# A nanobody interface on a bacterial nucleotidyltransferase domain

The surface covered by the binder on this bacterial nucleotidyltransferase domain-containing protein centers on a strand near the C-terminus. Around the strand lie an N-terminal loop and helix, short helical segments and parts of the neighboring sheet, which together present aliphatic, aromatic and charged side chains. The binder is a 126-residue nanobody (VHH), and both chains are numbered sequentially, without an antibody numbering scheme.

Target sequence: MKKDKEDIQIQLEPTMLQEIIKRIRDFCPEKIILFGSYGYGKPTIDSDIDLLIIKNNVESKRKESVKIRKELRGFKKPFDIIVTTTQEFEFYSNKWINSVFAEAKRKGIVVYERA

Starting nanobody: EVQLVESGGGLVQAGDSLRLSCTASGRTFGYAAWAWFRQAPGKEREFVSVIKLILGTTDYADSVRGRFSISADSAKNTVYLQMNSLKPEDTAVYYCAVGRNRIDTDVRDPADYDHWGQGTQVTVSS

Here is the predicted structure of the unmutated complex.
Amino acid sequence: MKKDKEDIQIQLEPTMLQEIIKRIRDFCPEKIILFGSYGYGKPTIDSDIDLLIIKNNVESKRKESVKIRKELRGFKKPFDIIVTTTQEFEFYSNKWINSVFAEAKRKGIVVYERA
Amino acid sequence: EVQLVESGGGLVQAGDSLRLSCTASGRTFGYAAWAWFRQAPGKEREFVSVIKLILGTTDYADSVRGRFSISADSAKNTVYLQMNSLKPEDTAVYYCAVGRNRIDTDVRDPADYDHWGQGTQVTVSS
């Protein structure tokens, strides 16, 4: 293996990411953050596409994440979908510095914001 | 490494239009904020416009809002700045920049951008 192959990162195609975000917009997010290896790491072919979905209100975070994963099945990609509220995100991202919320806040890429 | 090349600058008269282009080469992984800044002689570099590529959302400095328009062609790795109704106070070197657009990113702050083009001169005469 040549030295440069280990430095080449697999990127999400911009048009695919746009379609993913478009599908998630129907769930009324305030913000969507791309985290994990696609956000700030070195993704491989087997890496999950890690998305944090921040909403002002949600009846059930678990049920909402299941619905979103079902909407994304057509992409034939492994997804890790975390749904949270604005209040919970603000609280945990500040309080628990090693949490997924804190990491997403520090390193994640904002790929959608409600205007 | 990302390299940015601007083009389209020149000398024009007040009221004229120009279109600037900025093309990226290399790996653009994670660079979701693409912006134009400008610097007039003796002044600090100031924010002009930004496009966030994923959904195409845009923002503008108040001094150019309504006159300038930023757009992107993702297939060509290119961002454009359409400058209409140019004024002598628009005279500056225009720089293209890319940044990662994290939650704590201030897209109007030059310090939050990782790569910069060489600049292209725009001169607007009376």
């Amino acid at each position: 293996m040549k030295k440069d192959k280990e430095d080449i990162q697999i990127q999400l195609e911009p048009t695919m990411l746009q379609e993913i975000i478009k599908r998630i917009r129907d769930f009324c997010p305030e913000k969507i953050i791309l985290f994990g290896s696609y956000g700030y790491g070195k993704p491989t072919i087997d890496s999950d596409i890690d998305l944090l979905i921040i909403k002002n209100n949600v009846e059930s975070k678990r049920k909402e994440s299941v619905k979103i994963r079902k909407e994304l099945r057509g992409f034939k990609k492994p997804f890790d979908i975390i749904v949270t509220t604005t209040q919970e995100f603000e609280f945990y991202s500040n309080k628990w510095i090693n949490s997924v919320f804190a990491e997403a806040k520090r390193k994640g890429i904002v790929v959608y914001e409600r205007a | 490494e990302v390299q940015l090349v601007e083009s389209g600058g020149g000398l024009v008269q007040a009221g004229d239009s120009l279109r600037l282009s900025c093309t990226a080469s290399g790996r653009t992984f994670g660079y979701a904020a693409w912006a134009w800044f400008r610097q007039a002689p003796g002044k600090e570099r100031e924010f002009v416009s930004v496009i966030k590529l994923i959904l195409g959302t845009t923002d503008y400095a108040d001094s150019v809002r309504g006159r300038f328009s930023i757009s992107a062609d993702s297939a060509k790795n290119t961002v454009y700045l359409q400058m209409n109704s140019l004024k002598p106070e628009d005279t500056a070197v225009y720089y293209c920049a890319v940044g990662r657009n994290r939650i704590d990113t201030d897209v109007r702050d030059p310090a939050d951008y990782d790569h910069w083009g060489q600049g292209t001169q725009v001169t607007v005469s009376s």

All structures, and all verdicts on whether a change helps, harms or leaves binding alone, come from computation rather than experiment. Each variant is compared with the parent, meaning the best design up to that point. The first parent is the starting nanobody, which has no reliably modelled position on the target.

## The three CDR loops

I54N, in CDR2, decreases predicted affinity. It replaces a branched hydrocarbon with a small polar amide, but neither parent nor variant docks convincingly, so the loss cannot be traced to a contact.

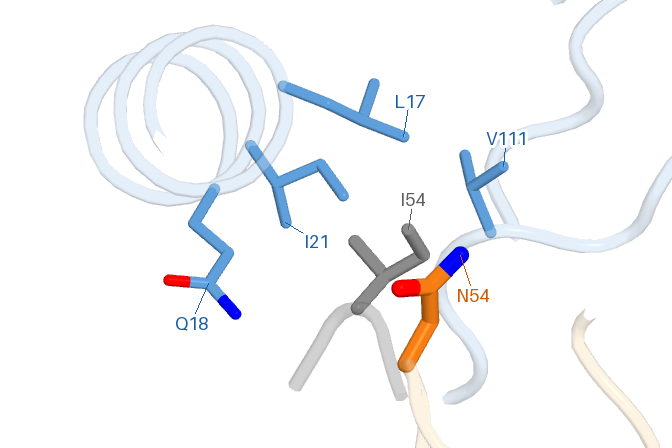
Binder change I54N near target L17, Q18, I21 and V111, with the old side chain in gray, the new one in orange and target residues in blue. Each close-up shows one of several predicted models, with close polar atoms joined by dashes; only those that persist from model to model count as bonds in the text.

The CDR2 pair K52R and I54R is predicted to destabilize the complex. The loop gains a positive charge and loses a hydrophobic side chain, and its placement remains uncertain.

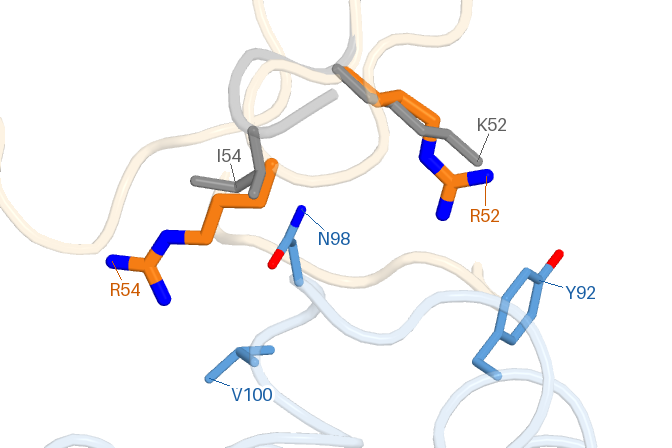
K52R and I54R near target Y92, N98 and V100, with the parent laid onto the variant's pose.

With R102H in CDR3, predicted affinity decreases. Histidine is shorter than arginine and mostly neutral, but there is no dependable model to show which difference matters.

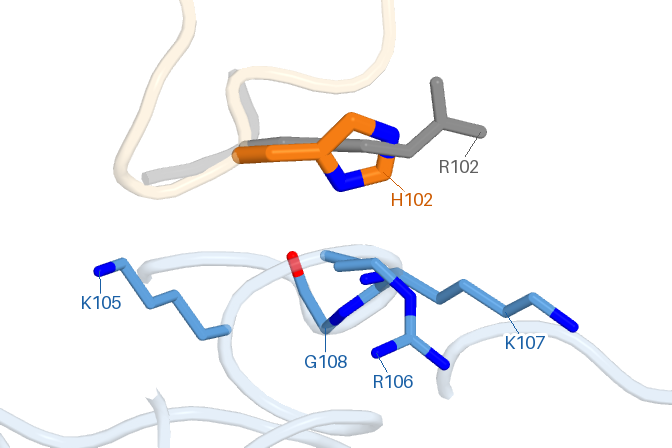
R102H beside target K105, R106, K107 and G108.

F29S, I54T and R102K, one change in each CDR, together lower predicted affinity. Two hydrophobic residues become small alcohols while position 102 keeps its charge. The binding mode stays unresolved.

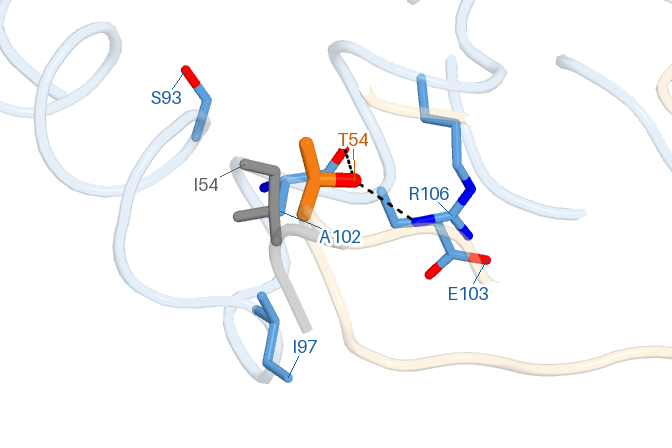
I54T near target S93, I97, A102, E103 and R106, with the parent laid onto the variant's pose.

Combining F29K in CDR1 with R100G and I103L in CDR3 is predicted to destabilize the complex. Lysine replaces an aromatic ring and glycine may loosen CDR3, although no contacts are available to test either explanation.

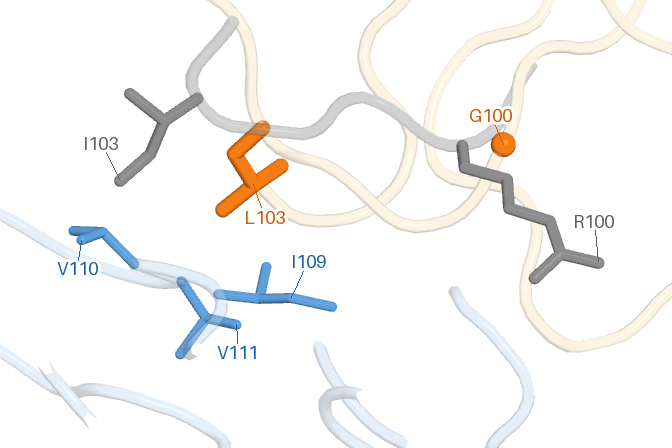
R100G and I103L near target I109, V110 and V111, with the parent laid onto the variant's pose.

Predicted affinity decreases with N101E, which lengthens a CDR3 side chain and makes it acidic. This variant also lacks a credible docking position.

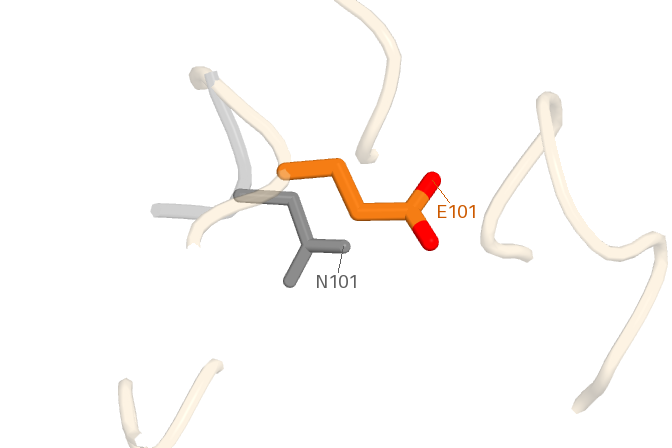
N101E, with the parent laid onto the variant's pose and no target residue close enough to draw.

R27D, a charge reversal in CDR1, is predicted to destabilize the complex. The model is too uncertain to offer a structural reason.

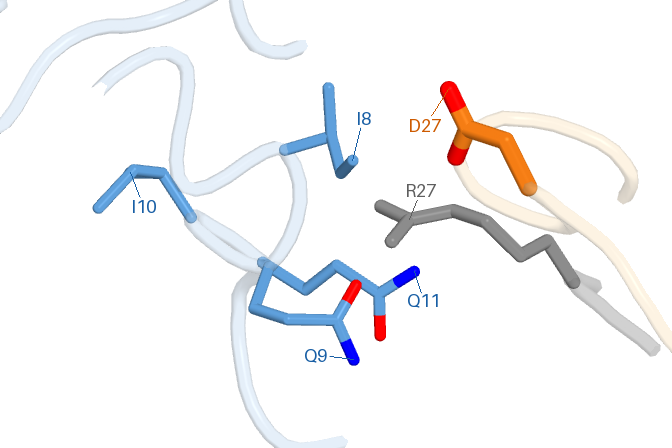
R27D beside target I8, Q9, I10 and Q11.

G56Q in CDR2, with I103A and D112E in CDR3, decreases predicted affinity. The changes remove a flexible glycine, trim a hydrophobic side chain and extend an acidic one, without settling the nanobody on the target. The starting sequence remains the parent.

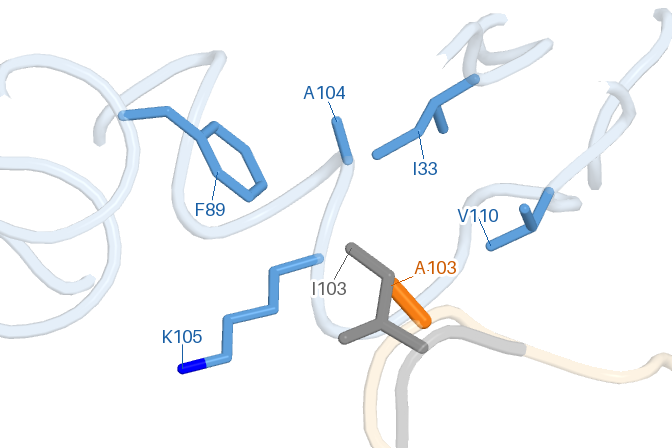
I103A among target I33, F89, A104, K105 and V110.

## CDR2 and the target's C-terminal strand

L55Q increases predicted affinity and is carried forward. The nanobody now adopts a well-defined pose, in which its Q55 lies against target Y112 and hydrogen bonds to the backbone of target E113. Glutamine probably suits this site because its methylenes can rest on the aromatic ring while its amide pairs with exposed backbone, which leucine's side chain cannot do.

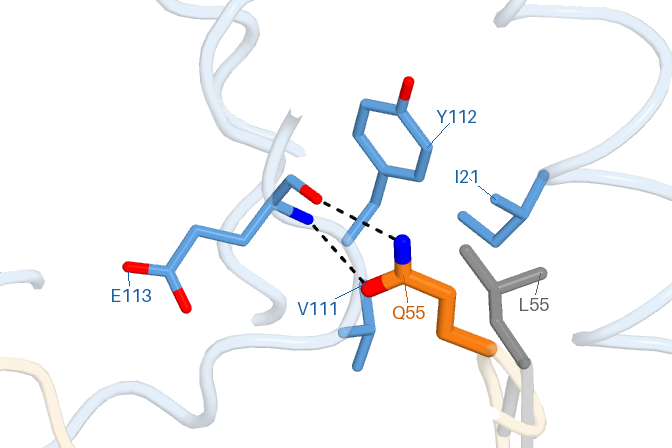
L55Q beside target I21, V111, Y112 and E113.

I54F together with Q55N is predicted to destabilize the complex severely, and the defined pose is lost. In the parent, binder I54 nestles among target P14, L17, Q18 and V111, between the N-terminal helix and the strand. Phenylalanine may be too bulky there, and asparagine, one methylene shorter than glutamine, may fail to reach the E113 backbone. Either could be responsible, and the parent keeps I54 and Q55.

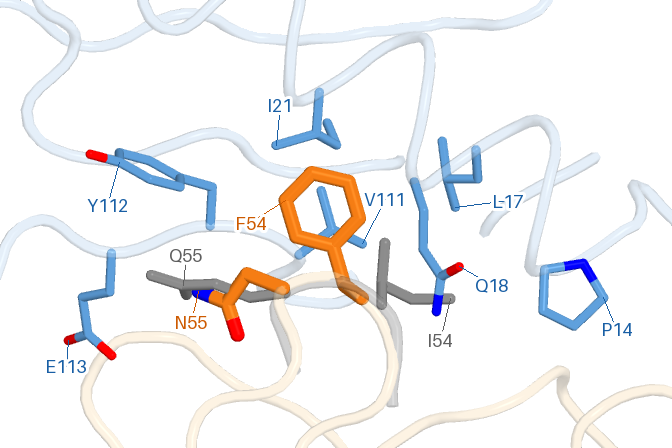
I54F and Q55N near target P14, L17, Q18, V111, Y112 and E113, with the variant laid onto the parent's pose.

## CDR1 and the target's N-terminal segment

With R27W and A32I, predicted affinity increases, and both changes enter the parent. Binder R27 lies against target E6 and I10, whereas tryptophan spreads across Q9, I10 and Q11. Binder A32 only grazes target I109, whereas isoleucine meets both I109 and V111. Elsewhere, binder R100 gains a hydrogen bond to the backbone of target G39, while binder K52 loses its salt bridge to E113, and I54 and I103 lose contact with target V111 and V110, respectively. Added nonpolar packing plausibly outweighs these losses, though the share of each change is unknown.

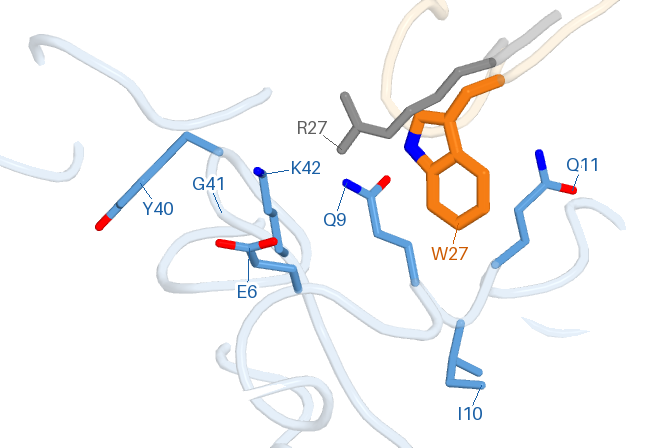
R27W with target E6, Q9, I10 and Q11, and nearby Y40, G41 and K42.

F29I is predicted to stabilize the complex and is retained. The phenylalanine touches target Q11, L12, L34 and Y38. Isoleucine keeps L12 and L34 but exchanges the others for P14 and L17, suggesting that a compact, branched side chain fits better against the start of the helix. Binder W27 also moves its packing from target Q9 and Q11 to P14, and its backbone hydrogen bonds to Q11. In CDR3, R100 gains contact with target I109, while R102 loses a hydrogen bond to the backbone of target R106.

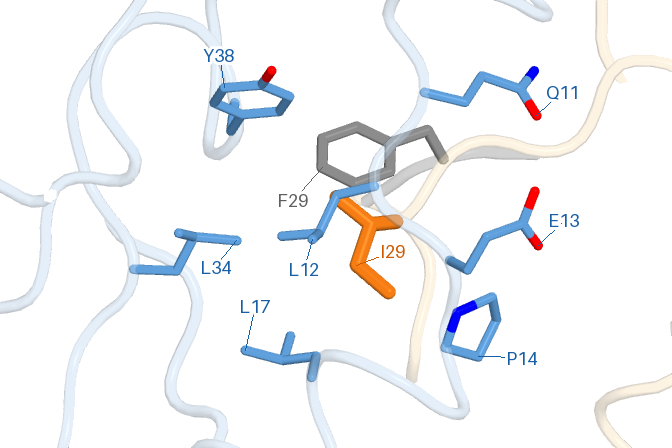
F29I among target Q11, L12, P14, L17, L34 and Y38.

Predicted affinity decreases sharply when I29N, R100V and R102S are combined, and the nanobody no longer docks in a trustworthy way. Asparagine puts a polar amide where binder I29 meets target L12, P14, L17 and L34. Valine cannot reproduce the side-chain hydrogen bond from binder R100 to the G39 backbone, and serine offers little of the long chain that binder R102 lays against target K107. All three are plausible liabilities, and the parent is unchanged.

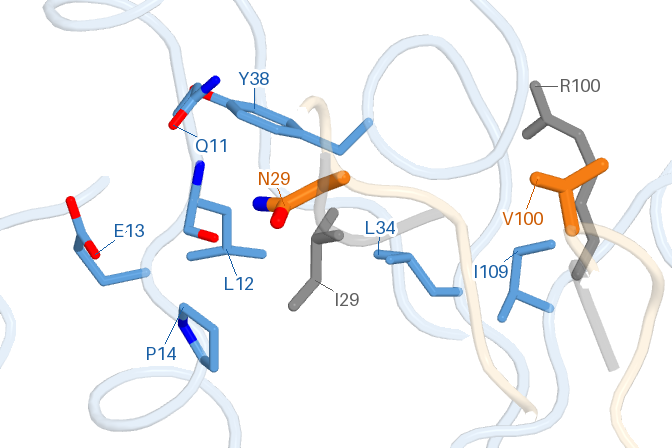
I29N and R100V near target L12, P14, L34, Y38 and I109, with the variant laid onto the parent's pose.

## The central strand and the surfaces on either side

A33L in CDR1, K52Q in CDR2 and I103V in CDR3 jointly increase predicted affinity, giving a new parent. Binder K52 has no persistent target contact at this stage, but glutamine hydrogen bonds to the backbone of target V110 and V111. A neutral amide, able both to donate and to accept, is a natural partner for a strand edge. Binder position 33 makes no lasting contact as either alanine or leucine, so any effect is probably indirect. Valine at binder position 103 keeps target F89 and K105 but gives up I33. In addition, the backbone of binder L53 bonds to target Q18, binder R102 regains its bond to the R106 backbone, and binder I29 loses target L34.

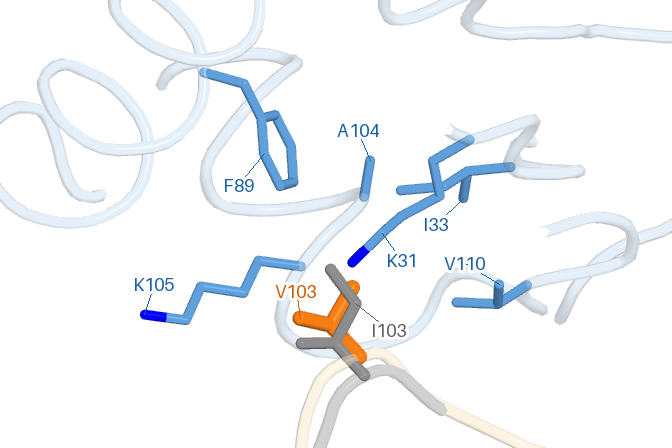
I103V among target K31, I33, F89, A104, K105 and V110.

The reversion V103I leaves predicted affinity essentially unchanged, and the parent keeps valine. Isoleucine restores the contact with target I33 alongside F89 and K105, with no evident benefit. The preceding gain therefore probably comes from K52Q, A33L or both. The new hydrogen bonds point toward K52Q, but no variant separates the two.

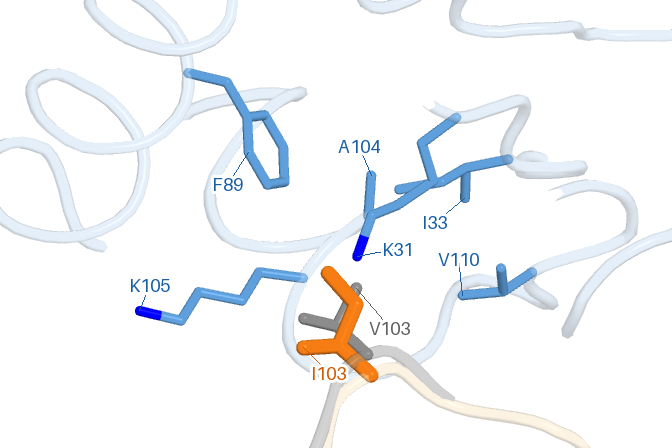
V103I among target K31, I33, F89, A104, K105 and V110.

T28N and I32S in CDR1, with L53P in CDR2, are predicted to destabilize the complex greatly and are not kept. Binder T28 only brushes target Q9 and Q11, while N28 rests on Q11 and bonds to it through its own backbone. However, serine loses the packing of binder I32 on target I109 and V111. Proline, which has no backbone NH, loses the L53 hydrogen bond and scarcely reaches target Q18. The nanobody shifts: its Y31 now bonds to the backbone of target L12 and contacts L17 and L34, while W27 leaves P14 and I29 leaves L12 and P14. The new contacts apparently fail to compensate, though no single change can be blamed.

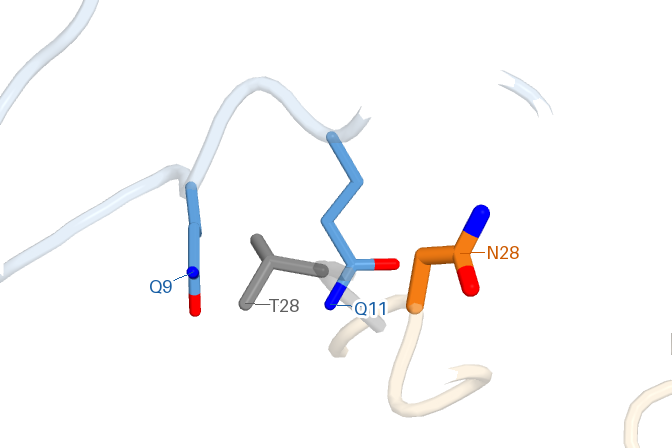
T28N beside target Q9 and Q11.

## The complete interface

The best design is the parent produced by A33L, K52Q and I103V, which also carries L55Q, R27W, A32I and F29I. Its interface is modelled with confidence, and its predicted affinity is far above that of the starting nanobody.

Final nanobody: EVQLVESGGGLVQAGDSLRLSCTASGWTIGYILWAWFRQAPGKEREFVSVIQLIQGTTDYADSVRGRFSISADSAKNTVYLQMNSLKPEDTAVYYCAVGRNRVDTDVRDPADYDHWGQGTQVTVSS

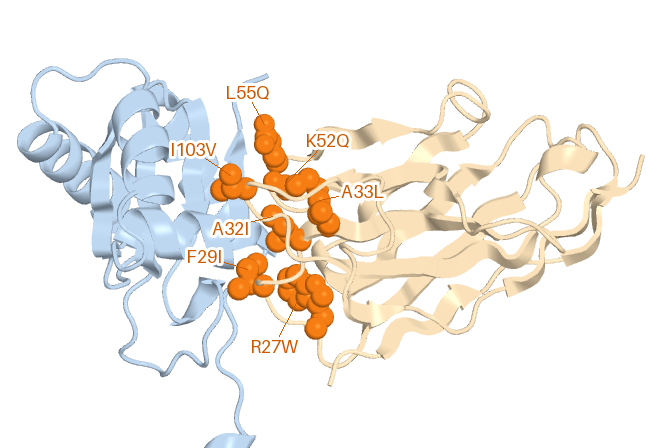
The whole final complex, with the target in pale blue, the binder in pale orange and the side chains that differ from the start as orange spheres.

The predictions favor nonpolar packing on the patch formed by target L12, P14, L17, I109 and V111. Binder I29, I32 and I54 supply branched aliphatic side chains there, while W27 and framework S74 also rest on P14. Along the target's C-terminal strand, they favor neutral amides that bond to backbone: binder Q52 to V110 and V111, Q55 to E113, and N101 to V110, with which it also pairs backbone to backbone. The individually supported gains are glutamine at 55 and isoleucine at 29.

In CDR3, the favored design keeps long arginines, with R100 reaching the target G39 backbone and I109, and R102 reaching the R106 backbone and K107. Binder position 103 accepts valine or isoleucine against target F89 and K105.

The predictions disfavor polar replacements at binder positions 29, 32 and 54, an aromatic at 54, a shorter amide at 55, proline at 53 and short side chains at 100 and 102. Most of these appear only in combination or in designs with uncertain poses, so each is a caution rather than an established rule.